Engineer: What is the target?

Analyst: A bacterial UDP-glucose/GDP-mannose dehydrogenase N-terminal domain-containing protein, possibly just one domain of it. The site spans an acidic helix, a second helix, and neighbouring strands and loops. All structures and outcomes here are computational predictions, not assay results.

Engineer: The target sequence is: MSITVAGTGYVGLVTGVCLAELGHQVTCIDIQEEKIETLQAGHSPIYEPGLEPLLQNNLSSGRLDFTTDSQSAHK

The starting antibody Fv is: VH: QVQLVQSGAEVKKPGASVKVSCKASGFTSNVYVIHWVRQAPGQRLEWMGWILFNKGYTIYDAKFQGRVTITRDTSASTAYMELSSLRSEDTAVYYCARVNYRTRGFNVWGQGTLVTVSS VL: DIVMTQSPDSLAVSLGERATINCKSSQSLLNIARGKNLLAWYQQKPGQPPKLLIYWASSRESGVPDRFSGSGSGTDFTLTISSLQAEDVAVYYCKQGNLYVTFGGGTKVEIK

Predicted complex (target, then binder):
Amino acid sequence: MSITVAGTGYVGLVTGVCLAELGHQVTCIDIQEEKIETLQAGHSPIYEPGLEPLLQNNLSSGRLDFTTDSQSAHK
Amino acid sequence: QVQLVQSGAEVKKPGASVKVSCKASGFTSNVYVIHWVRQAPGQRLEWMGWILFNKGYTIYDAKFQGRVTITRDTSASTAYMELSSLRSEDTAVYYCARVNYRTRGFNVWGQGTLVTVSS
Amino acid sequence: DIVMTQSPDSLAVSLGERATINCKSSQSLLNIARGKNLLAWYQQKPGQPPKLLIYWASSRESGVPDRFSGSGSGTDFTLTISSLQAEDVAVYYCKQGNLYVTFGGGTKVEIK
Repeated sequence: MSITVAGTGYVGLVTGVCLAELGHQVTCIDIQEEKIETLQAGHSPIYEPGLEPLLQNNLSSGRLDFTTDSQSAHK
Repeated sequence: QVQLVQSGAEVKKPGASVKVSCKASGFTSNVYVIHWVRQAPGQRLEWMGWILFNKGYTIYDAKFQGRVTITRDTSASTAYMELSSLRSEDTAVYYCARVNYRTRGFNVWGQGTLVTVSS
Repeated sequence: DIVMTQSPDSLAVSLGERATINCKSSQSLLNIARGKNLLAWYQQKPGQPPKLLIYWASSRESGVPDRFSGSGSGTDFTLTISSLQAEDVAVYYCKQGNLYVTFGGGTKVEIK
């Protein structure tokens, strides 16, 4: 299932990573380029135990991605 | 104009270390990723690792784990790649490159630094 | 570990003719979330750093001539130069990468 999450604040990020871990195809959108670049590098801008390994696994599998481009997020 | 300018060529003996610098200019943010890639004479491009510049976070290729250290100096807008326990097969041109987060391509490259390891 | 295999190792093509370069990956390069393949092509001339030509398998980088095009999906990708020019003599590399990056072995393109 393809899911778009708007915003990469605490709730958006945790939700997006968890949905990807469940097997969904998740694109998280944020207008802040710096947050997107950090997340694409597999580094979480927020501290949450266990989040970074899940982030990195789902980035590597391609189930999870981060972009500033809301148009490219719809599939 | 966005540029990466690397330090000059080096000649080293086996067992020594080398530290290559990569100075960024024209960047509008300190949030970016710098990759290091080398190329031995007549050989393929070989990826070594990267650094998330603002945080210092690194990932290394397994081949270089334990010998490579990528660091940065945020006040100088400069990334460094240090390779230890040099061997003759480490003779190569070493490049730094910035990845573009939109395209995931290496769209800005340093000019390259030749490191020669010889007895 | 994703292995990137290019073929041929070298290619001689007459000016104005089509050059075709292949790249195979040991695993799918599809980014499922984006629906695009995370594959790039680079051109490298002697004494120069590589130059990005194609990203996301088929998108041309700004300033790259129309004669360069990328295609393919999954594990099989192709770079095509539709009408070879003298300035296109170079080595071409494919690259995959998200957190970890791998380059193909390169394909040298020469004028026949």

Numbering is sequential along each chain. HC and LC mark the antibody's heavy and light chains, and unprefixed residues are the target's.

HC V31, in CDR-H1, rests against E34. Is the HC V31→I candidate a poorer binder than the starting design?

Analyst: Yes, it is predicted to be poorer. Isoleucine still meets E34, so its extra carbon finds no new partner. The contacts don't explain the decline.

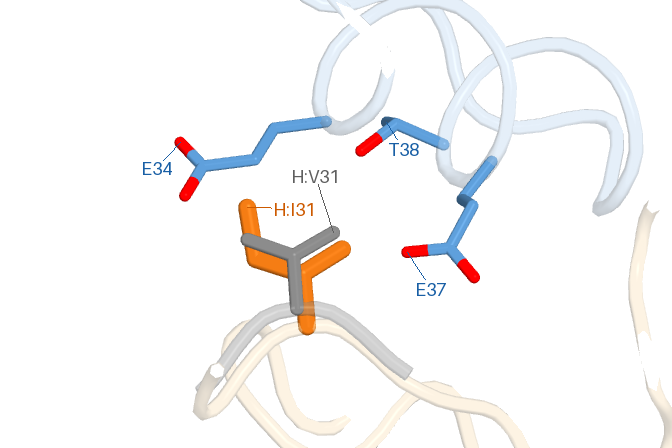
HC V31→I near E34, E37 and T38, with the old side chain gray, the new one orange and target residues blue. Each close-up shows one of several predicted models, with close polar atoms joined by dashes; the description keeps to bonds found in a majority of the models.

Engineer: HC Y57, in CDR-H2, lies against H43 and hydrogen-bonds to Q56, while LC G35, in CDR-L1, has no lasting contact. Is binding lost with HC Y57→R + LC G35→P?

Analyst: No, predicted binding is about the same. Arginine keeps both contacts and adds a salt bridge to E52, and proline stays off the target. The pair brings no net gain, so the starting design remains the template, our best so far.

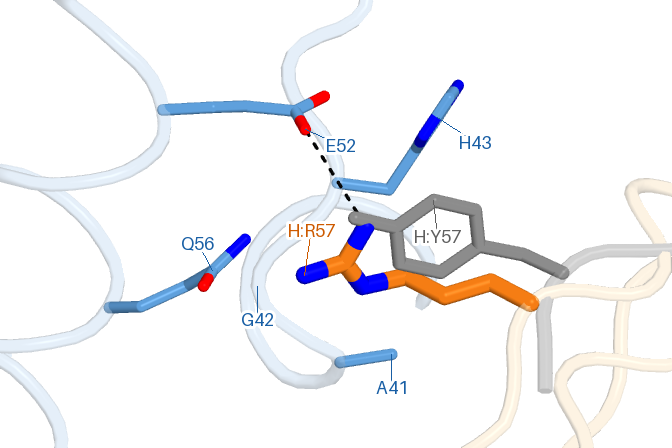
HC Y57→R with H43, E52 and Q56.

Engineer: LC L99, in CDR-L3, sits against A41 and Q56. What does LC L99→V do to affinity?

Analyst: It sharply reduces predicted affinity, leaving no reliable bound structure. Valine is shorter and branches near the backbone, so it probably cannot bridge the two helices.

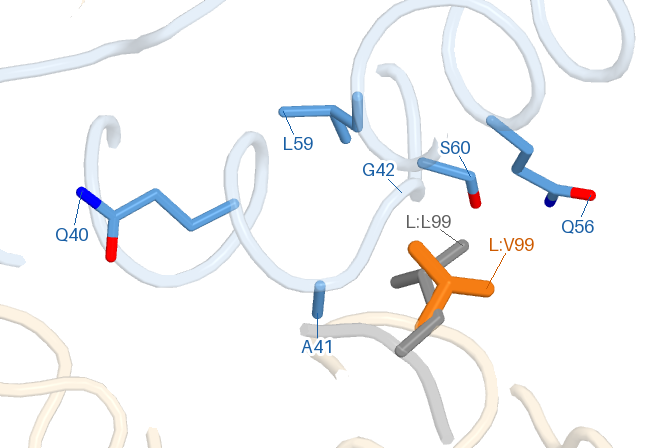
LC L99→V with A41, Q56 and L59.

Engineer: LC R34, in CDR-L1, presses against D65 and forms a salt bridge with it. Categorise LC R34→K: affinity-enhancing, affinity-reducing or affinity-neutral.

Analyst: Strongly affinity-reducing in the prediction, with no dependable placement of the antibody. Lysine keeps the charge, which suggests that arginine's reach or its flat, multiply hydrogen-bonding tip matters.

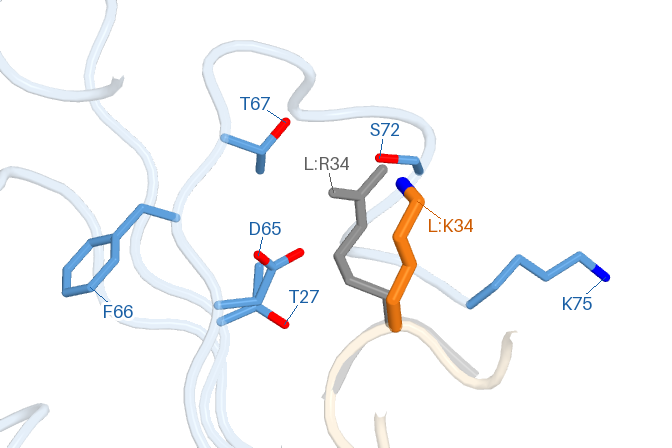
LC R34→K with T27, D65 and S72.

Engineer: HC L52, in CDR-H2, nestles against T38 and H43. Would HC L52→Y compromise the hold on the target?

Analyst: Yes, the predicted hold is far weaker, and no convincing complex emerges. A rigid aromatic ring may be too bulky for this space.

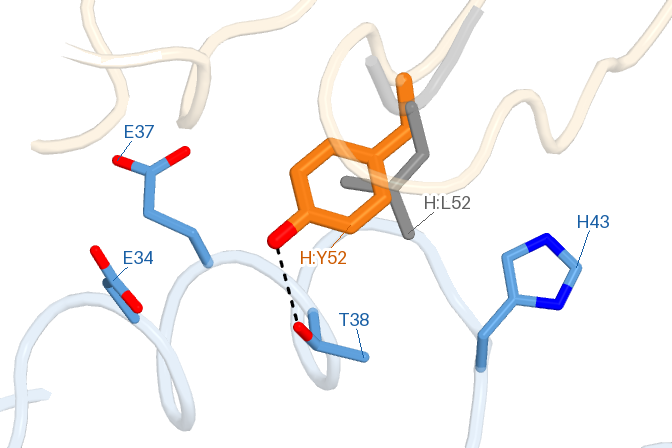
HC L52→Y with T38 and H43.

Engineer: LC I32, in CDR-L1, touches Q25 and makes a backbone-to-backbone hydrogen bond with G62. Would you expect LC I32→G to destabilise the complex?

Analyst: No, the complex is predicted to be stabilised. The Q25 contact goes, but the backbone bond survives and LC N31 now meets G62. Glycine's small size and flexibility may let the loop settle closer. This becomes the template.

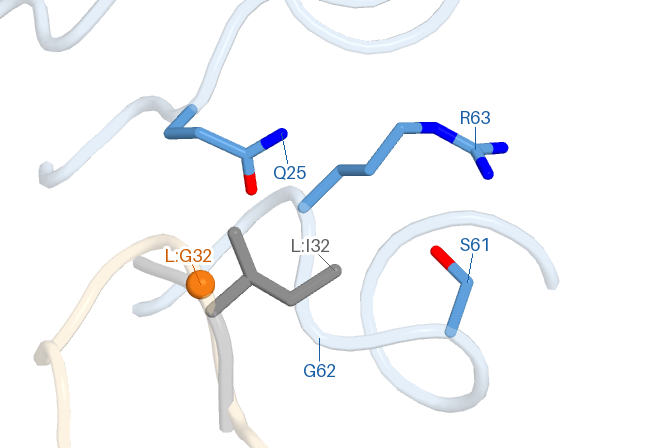
LC I32→G with Q25 and G62.

Engineer: HC R104, in CDR-H3, lies along Q40, hydrogen-bonds to it and forms a salt bridge with D65. Is the HC R104→S candidate a poorer binder than the template?

Analyst: Yes, far poorer by prediction, with no trustworthy binding arrangement. Serine presumably lacks both the length and the charge to link those residues.

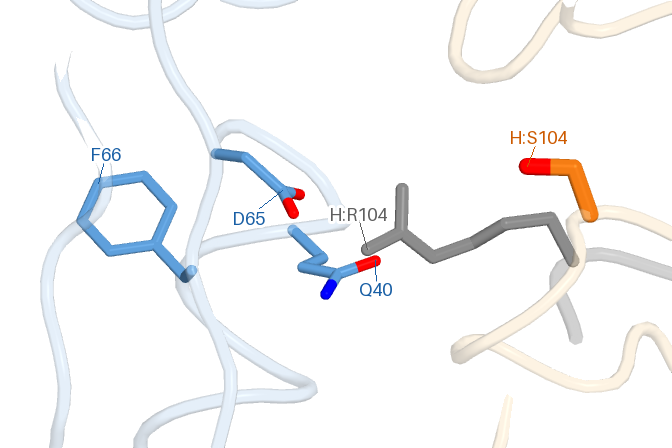
HC R104→S with Q40, D65 and F66.

Engineer: Take HC L52, against T38 and H43, together with HC R104, engaging Q40 and D65. Is binding lost with HC L52→F + HC R104→M?

Analyst: Yes, predicted binding declines steeply, and the placement is again uncertain. Phenylalanine may crowd the site, and methionine cannot form a salt bridge, but their effects can't be separated.

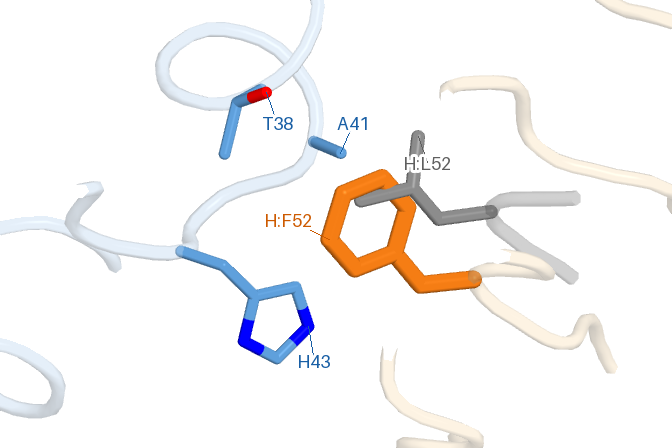
HC L52→F with T38, A41 and H43.

Engineer: HC Y101, in CDR-H3, covers E33, I36 and E37, hydrogen-bonds to E33, and bonds to Q40 through its backbone. What does HC Y101→E do to affinity?

Analyst: It reduces predicted affinity. Glutamate keeps the backbone bond and hydrogen-bonds to Q40 and T68, but the ring's packing disappears. Despite small gains elsewhere, HC S29, HC L52 and HC Y57 each lose a contact. A negative charge probably sits poorly beside this acidic helix.

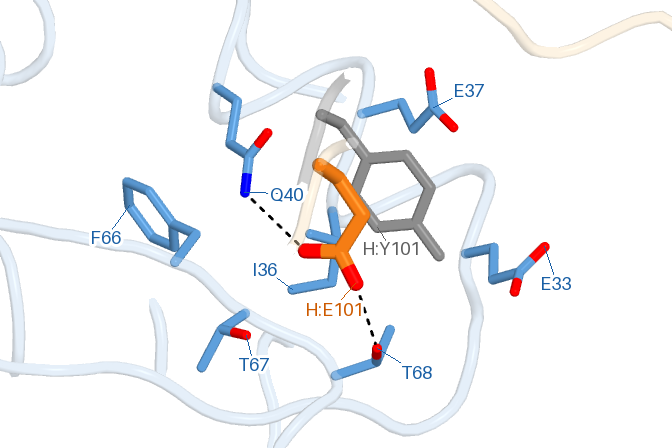
HC Y101→E with E33, I36, E37, Q40 and T68.

Engineer: Back to LC L99, against A41 and Q56. How would you categorise LC L99→Y?

Analyst: As affinity-reducing, by prediction. Tyrosine keeps both contacts, reaches G42 and hydrogen-bonds to the A41 backbone, while HC L52 also meets A41. Those additions don't explain the loss. With valine also disfavoured, leucine's particular shape seems to matter.

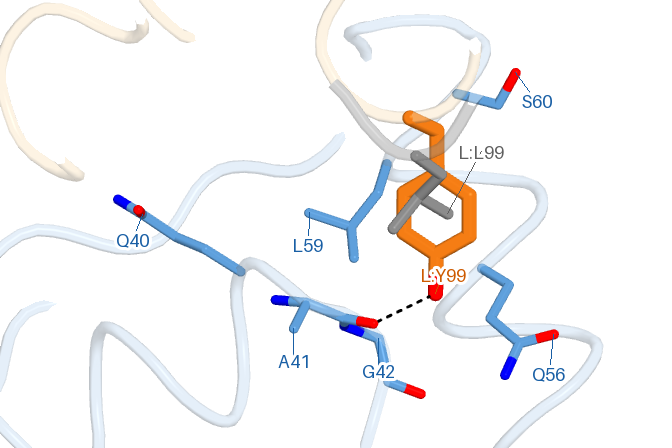
LC L99→Y with A41, G42 and Q56.

Engineer: HC V33, in CDR-H1, only grazes E37 and A41. Would HC V33→R compromise the hold?

Analyst: Unlikely; the predicted hold tightens. Arginine settles against A41, as does HC L52. It forms no salt bridge, so better packing is a plausible reason, perhaps helped by the acidic surroundings. The template takes this substitution.

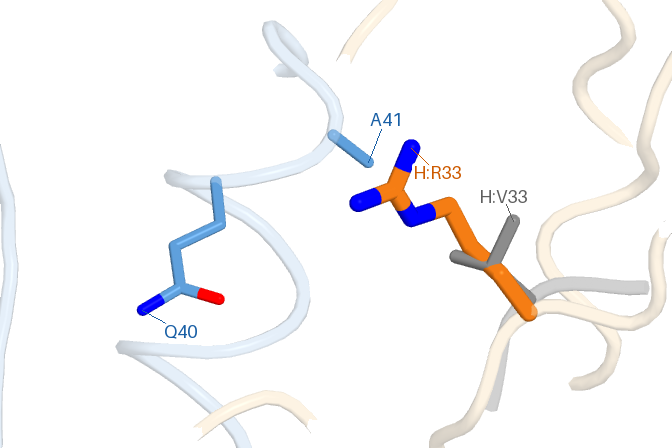
HC V33→R with Q40 and A41.

Engineer: HC Y32, next door, hydrogen-bonds to E37 through its backbone. Would you expect HC Y32→K to destabilise the complex?

Analyst: No, predicted stability stays about the same. Lysine merely brushes E37, HC Y101 gains a hydrogen bond to T68, and LC R34 loses one to S72. These shifts may cancel, and the template is unchanged.

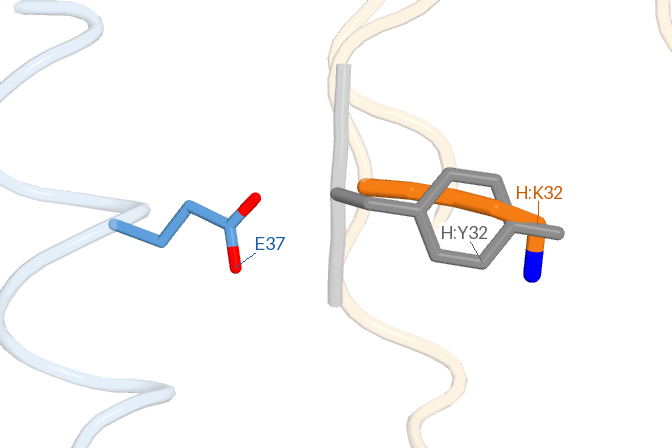
HC Y32→K with E37.

Engineer: LC A33, in CDR-L1, tucks against L64 and D65, and its backbone bonds to T27 and G62. Is the LC A33→V candidate a poorer binder?

Analyst: Yes, it is modelled as poorer. Valine adds contacts with Q25 and R63 but loses the T27 bond. HC R98 loses its salt bridge to E37, and HC Y101 and HC R104 lose hydrogen bonds to Q40. The extra bulk may nudge the whole antibody out of position.

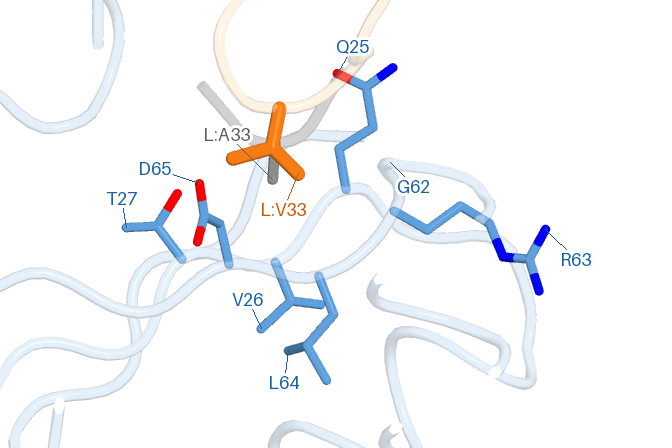
LC A33→V with Q25, T27, G62, R63, L64 and D65.

Engineer: In this template, HC S29 in CDR-H1 hardly reaches E34, and HC Y57 rests on H43. Is binding lost with HC S29→R + HC Y57→R?

Analyst: No, predicted binding improves. HC R29 forms salt bridges with E33 and E37. HC R57 stays against H43, hydrogen-bonds to it and pairs with E52, although HC R98 loses its bridge to E37. Charge complementarity is a likely reason, but neither substitution appears alone, so the credit belongs to the pair. Both join the template.

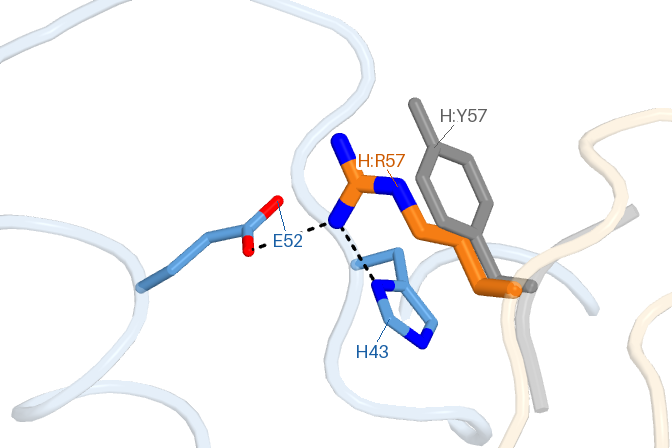
HC Y57→R with H43 and E52.

Engineer: LC N37, in CDR-L1, makes no persistent target contact. What does LC N37→R do to affinity?

Analyst: It raises predicted affinity, though arginine has no persistent contact either. LC L30 and LC G32 now engage Q25, and LC N31 shifts from G62 to D65. HC Y101 loses I36, and HC R104 loses its Q40 hydrogen bond. The effect looks indirect, perhaps through loop shape or overall charge. It is carried forward.

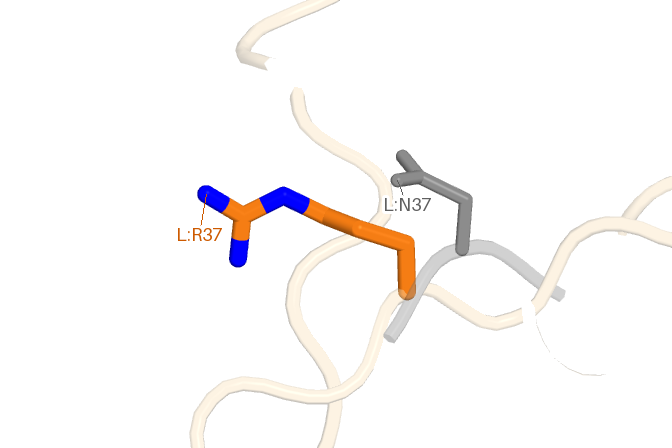
LC N37→R, with no target residue near enough to be drawn.

Engineer: Which design is best overall?

Analyst: That last candidate, combining HC S29→R + HC V33→R + HC Y57→R + LC I32→G + LC N37→R. It is predicted to bind far better than the start, with a confidently modelled interface.

Its sequence is: VH: QVQLVQSGAEVKKPGASVKVSCKASGFTRNVYRIHWVRQAPGQRLEWMGWILFNKGRTIYDAKFQGRVTITRDTSASTAYMELSSLRSEDTAVYYCARVNYRTRGFNVWGQGTLVTVSS VL: DIVMTQSPDSLAVSLGERATINCKSSQSLLNGARGKRLLAWYQQKPGQPPKLLIYWASSRESGVPDRFSGSGSGTDFTLTISSLQAEDVAVYYCKQGNLYVTFGGGTKVEIK

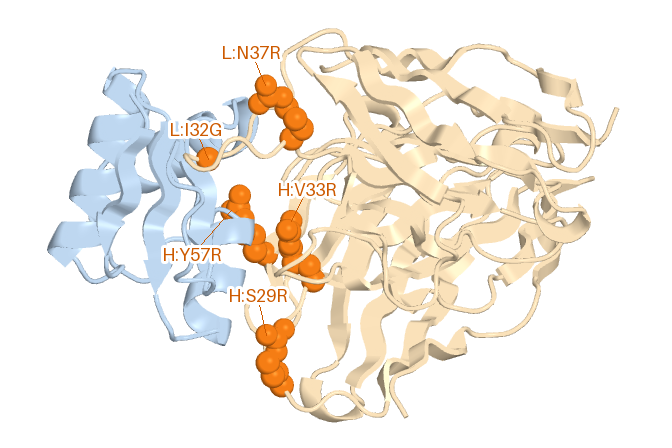
The whole final complex, with the target pale blue, the binder pale orange and side chains that differ from the start as orange spheres.

Engineer: What does this target want from a binder?

Analyst: The predictions favour arginines facing its acidic residues. In the final model, HC R29 pairs with E33 and E37, HC R102 with E33, HC R104 with D65, and LC R34 now with D69. HC R57 ends up bonding to the A41 backbone instead of E52.

They also favour close packing around A41, supplied by HC R33, HC W50, HC L52 and LC L99, with the HC Y101 ring over E33 and E37. Small residues at LC 32 and LC 33 suit backbone bonding to Q25, T27 and G62, and arginine at LC 37 seems to help indirectly.

They disfavour replacing HC R104 with an uncharged residue, or LC R34 even with lysine. The same goes for an acid at HC 101, an aromatic ring at HC 52, extra bulk at HC 31 or LC 33, and valine or tyrosine at LC 99.